Engineer: This site on the TonB-like protein from Rhodospirillaceae mixes charged side chains, exposed hydrophobic ones and backbone groups that can take hydrogen bonds. How does an antibody Fv satisfy them all?

The target sequence: MDTNQQGTVLVRALVGTDGRPRDVRIWETSGFRLLDTAAEAAVRGWTFEPAYWNGRHTEAWVQVPVHFVLR

The starting Fv: VH: QVQLLESGGKLVKPGGSLRLSCAASGFTFSDYSMIWIRQAPGKGLEWISYIFGRIDLAIYADSLMGRFTISRDNAKNSLYLQMNSLRTEDTAVYYCARDSLRFGGGLEDLEFDDHWGQGTLVTVSS VL: DIVMTQSPLSLPVTPGEPASISCRSSQSLLSILGYNLLEWYLQKPGQSPQLLIYLASNRASGVPDRFSGSGSGTDFTLKISRVEAEDAGVYYCMQSLQYPDTFGGGTKVEIK

Predicted starting complex, target first:
Amino acid sequence: MDTNQQGTVLVRALVGTDGRPRDVRIWETSGFRLLDTAAEAAVRGWTFEPAYWNGRHTEAWVQVPVHFVLR
Amino acid sequence: QVQLLESGGKLVKPGGSLRLSCAASGFTFSDYSMIWIRQAPGKGLEWISYIFGRIDLAIYADSLMGRFTISRDNAKNSLYLQMNSLRTEDTAVYYCARDSLRFGGGLEDLEFDDHWGQGTLVTVSS
Amino acid sequence: DIVMTQSPLSLPVTPGEPASISCRSSQSLLSILGYNLLEWYLQKPGQSPQLLIYLASNRASGVPDRFSGSGSGTDFTLKISRVEAEDAGVYYCMQSLQYPDTFGGGTKVEIK
């Protein structure tokens, strides 16, 4: 069955100094509820390279496009 | 125990404005998307708008075309619907609801624990 | 918008007999993650809607096992194996796959 369900979810994550996301927000919807929910859940489980400023790790927001494609 | 209580419904003349409130308790309000749904007397259910938790990103039914604004105040555990340029076809019971679709872990860990308020009646009449 | 079509519009039922309600969607509700994002609600007279079935076939907490949901893609069915007086009300299907969420027109179940 062809669902024709594709899209991109833009997620923003506040990455802590330990590389773990401290806050995750949907910034742009894919138009599909489950894709948005899945993207948020996935990004919450990711680890990121912490931002680096003046010789120290710092918290920073990053924007993560999560692409859903049929194949 | 999750509770949602709508208020603010009353009789309003066409062209008027009204703000509805929904008081939430029994859960971490900011973690959940929230929804307004309405039901005209004797008619079916109509989705109005959706607001994401933690950020002011909102989605509206096309039929409302900029007349209604959903908002939330996470510090007060409150959801709002600002209704402007009211028309007689806006007469309805307005429900707030919590979007309860969440992953707990894997695909088999989806949680779906729906909650609706009791509704508040808006009457738009000359 | 995804259009949801319910049948029948009205369903008089004798207590103890089975009932079946059909819901069809204008597009497949099967997500690429393998879930059918279709819900069933019951609105009893004078009450707000309450969830019966989610993801096409899962009973919500506290819902008796005489209620069952089935179907996939575009065709879905709610069955009540033995109707009781407390089951009277209007039943709605709803898709939650694609914004905006959309409801079927409702099926009024009346106890004869």

Analyst: Every structure and binding effect here comes from computation, not measurement. Numbering is sequential along each chain; H: and L: mark the antibody's heavy and light chains, and unprefixed residues are the target's. At the start, CDR-H2 lies against the strand carrying R25 and I26, CDR-H3 and CDR-L1 meet the helix at L34, and CDR-L3 runs along G31 to R33. Each candidate is compared with the template, the best design so far.

Engineer: What does I to S at position H:55 do?

Analyst: Predicted affinity rises, and this becomes the template. The isoleucine in CDR-H2 rests against R25 and W27. Serine gives up W27 but keeps R25 and hydrogen-bonds to the I26 backbone, which suggests that this strand suits a small polar partner.

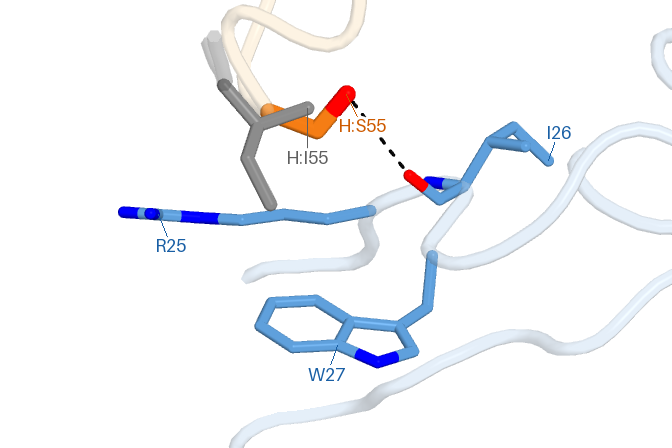
I to S at H:55 near R25, I26 and W27, with the old side chain gray, the new one orange and target residues blue. The close-ups each come from a single predicted structure, whose polar contacts are dashed; only those that persist from model to model count as bonds in the text.

Engineer: And Y to S at position L:99?

Analyst: It scores below the template. The tyrosine in CDR-L3 covers G31, F32 and R33 and hydrogen-bonds to D36. Serine keeps only the backbone bond to G31, apparently lacking the reach for the rest.

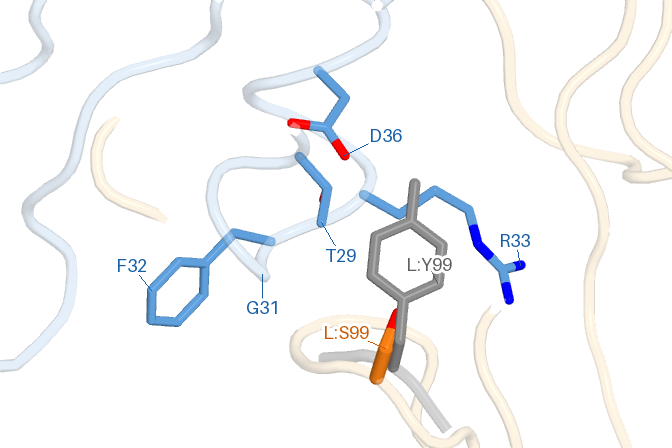
Y to S at L:99, with G31, F32, R33 and D36.

Engineer: How about S to A at position L:28?

Analyst: Predicted affinity is about level, so the template stays. This CDR-L1 serine touches D2, while alanine has no lasting contact. That touch near the target's N-terminus seems dispensable.

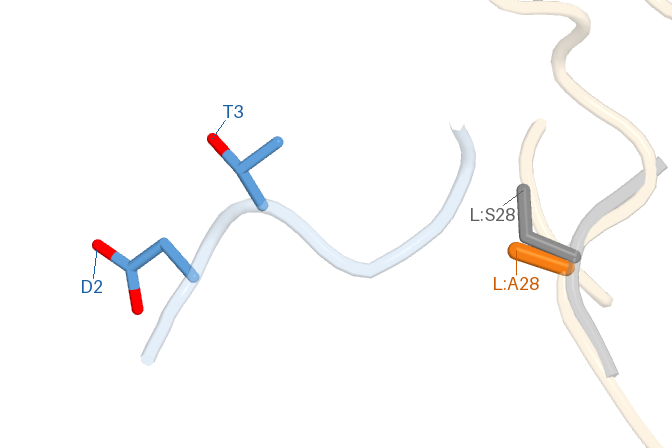
S to A at L:28, beside D2 and T3.

Engineer: Suppose we pair S to R at position H:55 with L to A at position H:57?

Analyst: The pair underperforms in silico. Arginine loses the serine's R25 contact and I26 hydrogen bond, and alanine loses the leucine's faint contact with I26 through T29. A positive charge near R25 may be unwelcome, but either change could be responsible.

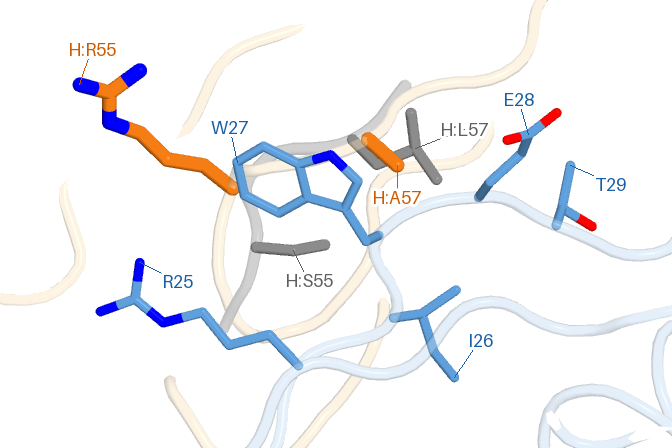
S to R at H:55 and L to A at H:57, along R25 to T29.

Engineer: What about R to D at position H:54 with L to W at position L:97?

Analyst: Predicted affinity falls. Aspartate removes a like charge near R44 and still touches R25, but trades a hydrogen bond with R25 for one with the I26 backbone. In CDR-L3, tryptophan keeps Q5 and F32 and reaches N4, yet the backbone bond to R33 gives way to one with Q5. Either exchange could be the cost.

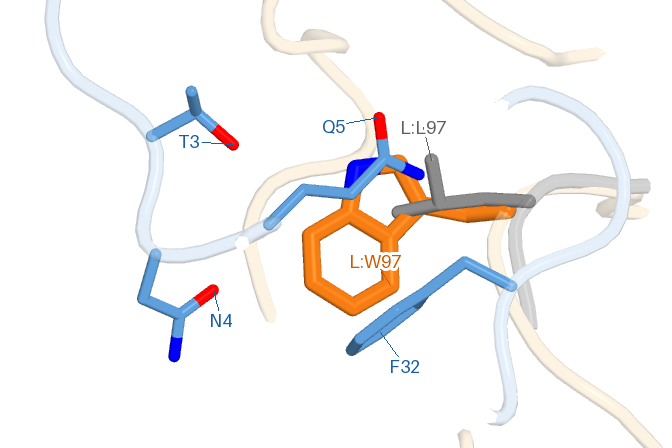
L to W at L:97, with N4, Q5 and F32.

Engineer: Take S to I at position H:55 together with D to E at position H:99.

Analyst: That combination is predicted to be harmful. Isoleucine lies against R25, I26 and W27 without the serine's hydrogen bond, undoing the earlier gain. In CDR-H3, aspartate forms a salt bridge with R33, whereas the longer glutamate only grazes it, so the right charge alone does not secure the bridge.

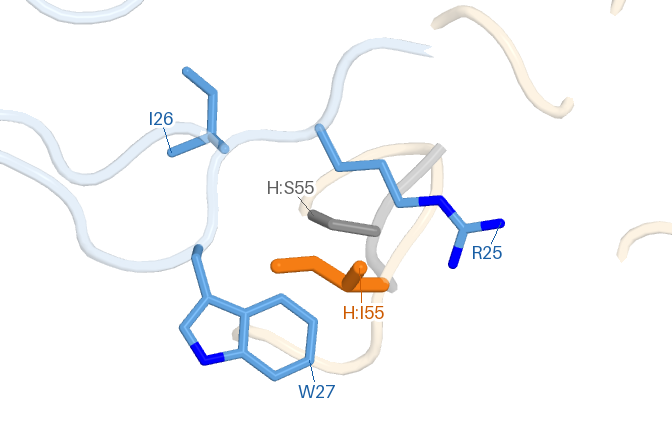
S to I at H:55, against R25, I26 and W27.

Engineer: And S to P at position H:55?

Analyst: Predicted affinity decreases. Proline holds neither R25 nor I26, and neighboring H:R54 loses its backbone hydrogen bond to R25. The ring has no hydrogen-bond donor and may also distort the loop.

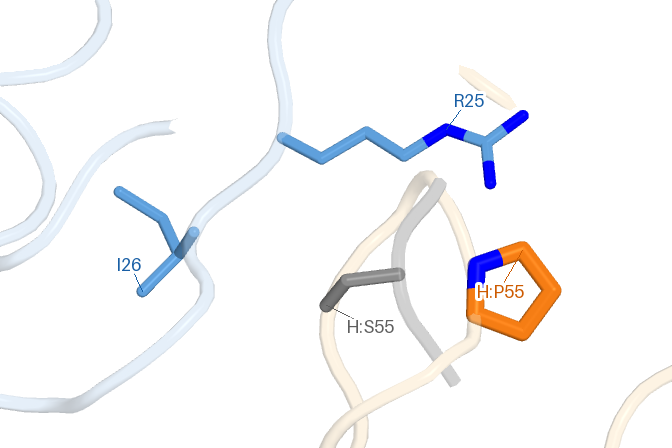
S to P at H:55, near R25 and I26.

Engineer: What comes of L to F at position H:57 plus S to I at position L:96?

Analyst: The candidate scores below the template. Phenylalanine settles against T29 in place of the leucine's light brush along the strand, and isoleucine touches R33 as serine does. Contacts also appear elsewhere, so the contact pattern does not explain the drop.

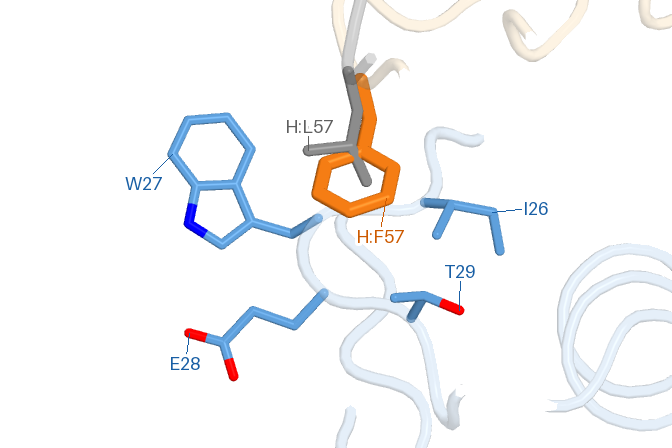
L to F at H:57, beside I26 through T29.

Engineer: How do F to Y at position H:52 and L to V at position L:97 fare?

Analyst: Together they underperform in silico. Tyrosine keeps I26 and turns the phenylalanine's contact with D36 into a hydrogen bond. Valine retains Q5, F32 and the backbone bond to R33. Burying a hydroxyl may be costly, or valine may fill the space less well; the pair cannot tell us which.

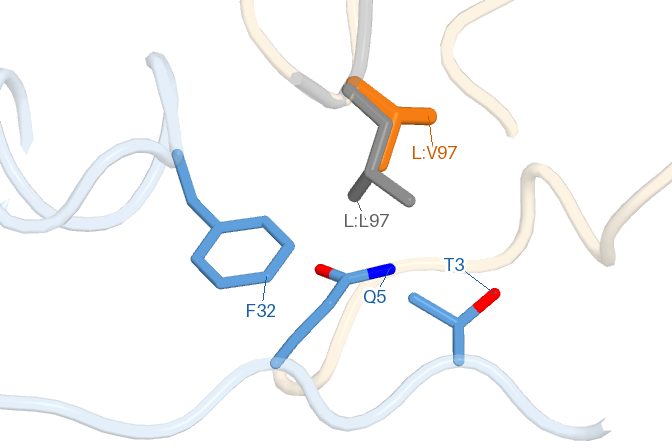
L to V at L:97, with T3, Q5 and F32.

Engineer: What about D to N at position H:114 with L to F at position L:97?

Analyst: Predicted affinity increases, and both changes enter the template. H:114 in CDR-H3 has no stable target contact as either residue. Phenylalanine keeps Q5, F32 and the R33 backbone bond, while H:Y50 gains R33 and H:I59 gains T29, as they also do in some lower-scoring candidates. An aromatic ring may fit F32 well, but removing the charge at H:114 could matter too.

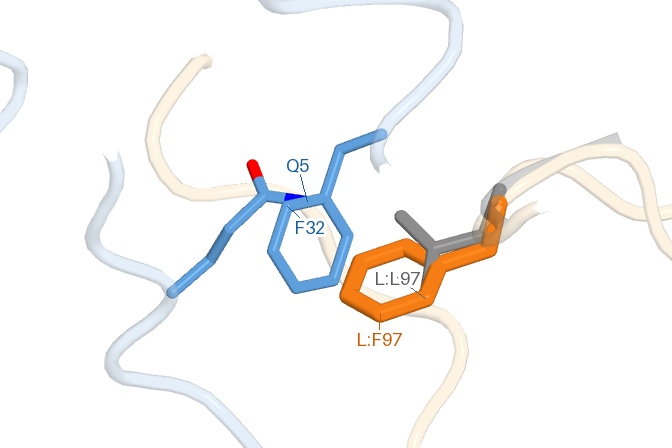
L to F at L:97, with Q5 and F32.

Engineer: And L to M at position H:101?

Analyst: It is predicted to be harmless but no help, so leucine stays. Methionine extends this CDR-H3 contact from L34 to R33 and T37, while L:Y35 loses L34. The gain and loss may cancel.

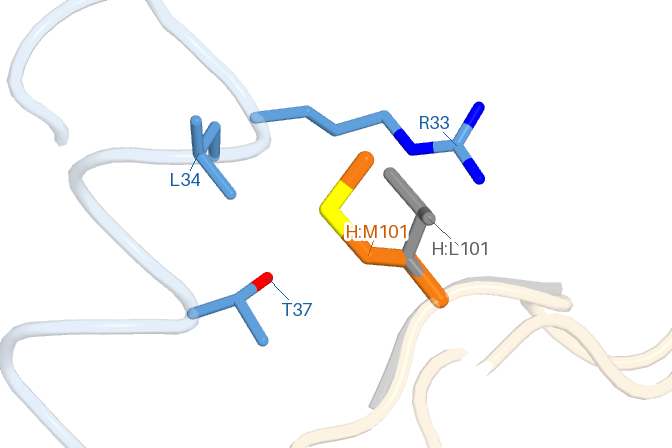
L to M at H:101, with R33, L34 and T37.

Engineer: What does G to A at position H:53 do?

Analyst: It outperforms the template in silico and replaces it. Neither residue has a lasting target contact, but next door H:R54 gains a salt bridge with D23. L:L37 also gains L34, while H:L57 loses E28 and H:I59 loses T29. Alanine restricts the backbone more than glycine, so it plausibly steadies CDR-H2 in a useful shape.

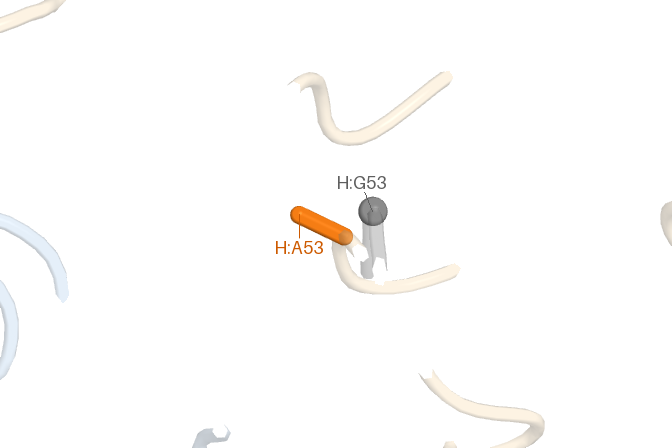
G to A at H:53, with no target residue close enough to draw.

Engineer: How about I to M at position L:32?

Analyst: Predicted affinity holds roughly steady, and the template is kept. Methionine preserves the isoleucine's contacts with Q5 and L70 and adds L35, F68 and V69, but L:L30 loses its backbone hydrogen bond to T3. That loss, or methionine's flexibility, may offset the wider coverage.

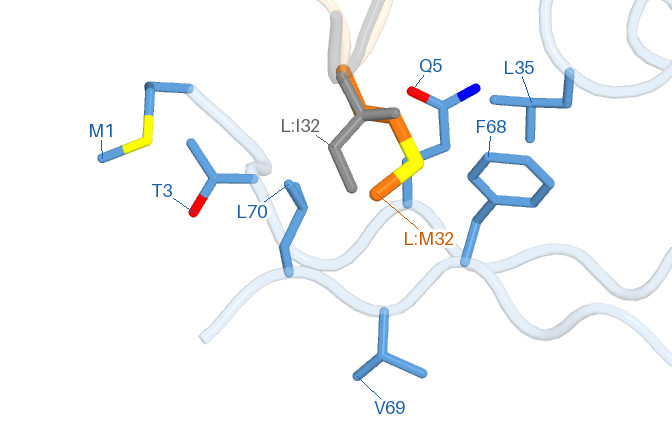
I to M at L:32, with Q5, L35, F68, V69 and L70.

Engineer: Consider L to D at position H:57 with L to Y at position L:37.

Analyst: Predicted affinity falls sharply. In the template these leucines touch I26 and L34, respectively. The candidate yields no reliable binding arrangement, so its contacts are unknown. A charge against hydrophobic I26 or a bulky ring crowding L34 could each be to blame.

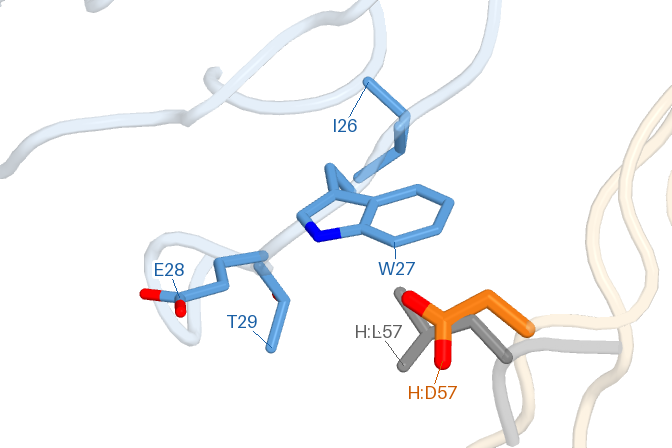
L to D at H:57, overlaid on the template's pose beside I26 through T29.

Engineer: What about R to S at position H:54?

Analyst: This is predicted to be harmful. Serine still touches R25 but loses the arginine's salt bridge with D23 and backbone hydrogen bond to R25. Length and positive charge probably both count here.

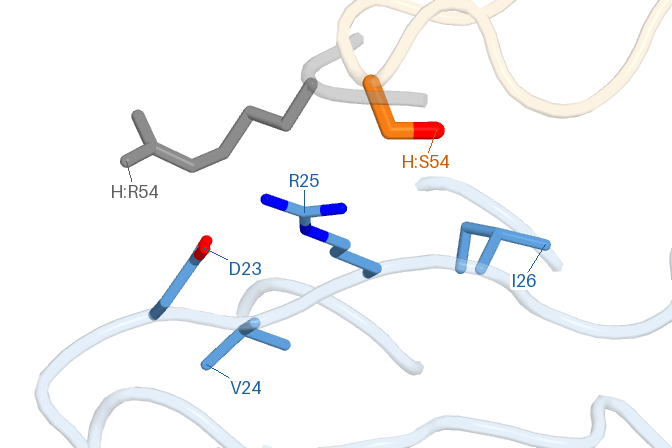
R to S at H:54, along D23 to I26.

Engineer: And R to G at position H:54?

Analyst: It scores below the template. Glycine loses the same bonds and only skims R25. With no side chain it cannot reach D23, and it may loosen the loop.

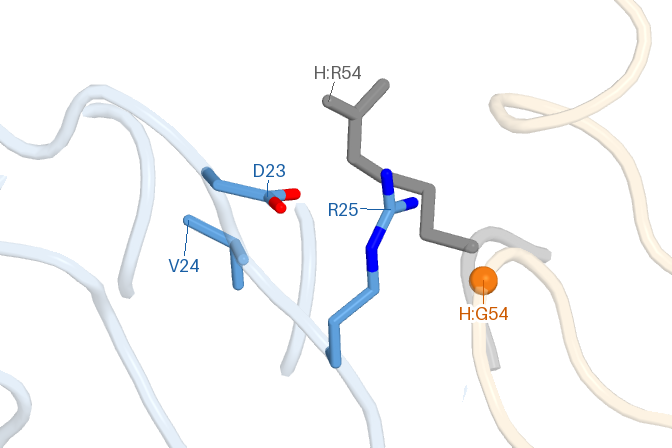
R to G at H:54, near D23, V24 and R25.

Engineer: Which design comes out best overall?

Analyst: The one carrying H:A53, H:S55, H:N114 and L:F97. It scores far above the start, and its interface is predicted with confidence.

Its sequence: VH: QVQLLESGGKLVKPGGSLRLSCAASGFTFSDYSMIWIRQAPGKGLEWISYIFARSDLAIYADSLMGRFTISRDNAKNSLYLQMNSLRTEDTAVYYCARDSLRFGGGLEDLEFDNHWGQGTLVTVSS VL: DIVMTQSPLSLPVTPGEPASISCRSSQSLLSILGYNLLEWYLQKPGQSPQLLIYLASNRASGVPDRFSGSGSGTDFTLKISRVEAEDAGVYYCMQSFQYPDTFGGGTKVEIK

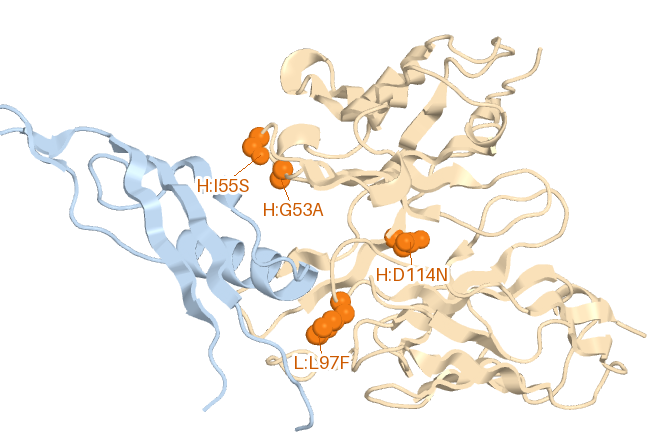
The final complex, with the target pale blue, the binder pale orange and side chains that differ from the start as orange spheres.

Engineer: So what does this target want from a binder?

Analyst: Around R33, the predictions favor aspartates at H:99 and L:101 for salt bridges, with tyrosine at L:99 covering the loop and reaching D36. Phenylalanine at L:97 meets F32 while keeping the backbone bond to R33, though its benefit appears only alongside H:N114. The helix face from L34 to A41 is modelled under hydrophobic side chains, notably H:F103, L:L33, L:Y35 and L:L37.

At the strand, the predictions favor arginine at H:54 for D23, alanine before it and small polar serine after it, although that serine's hydrogen bond does not persist in the final model. H:F52 and H:L57 supply hydrophobic cover for I26.

They disfavor shortening H:R54 or L:Y99, proline or isoleucine at H:55, and above all aspartate at H:57 combined with tyrosine at L:37. Extra contacts alone, as with methionine at H:101 or L:32, bring no predicted gain.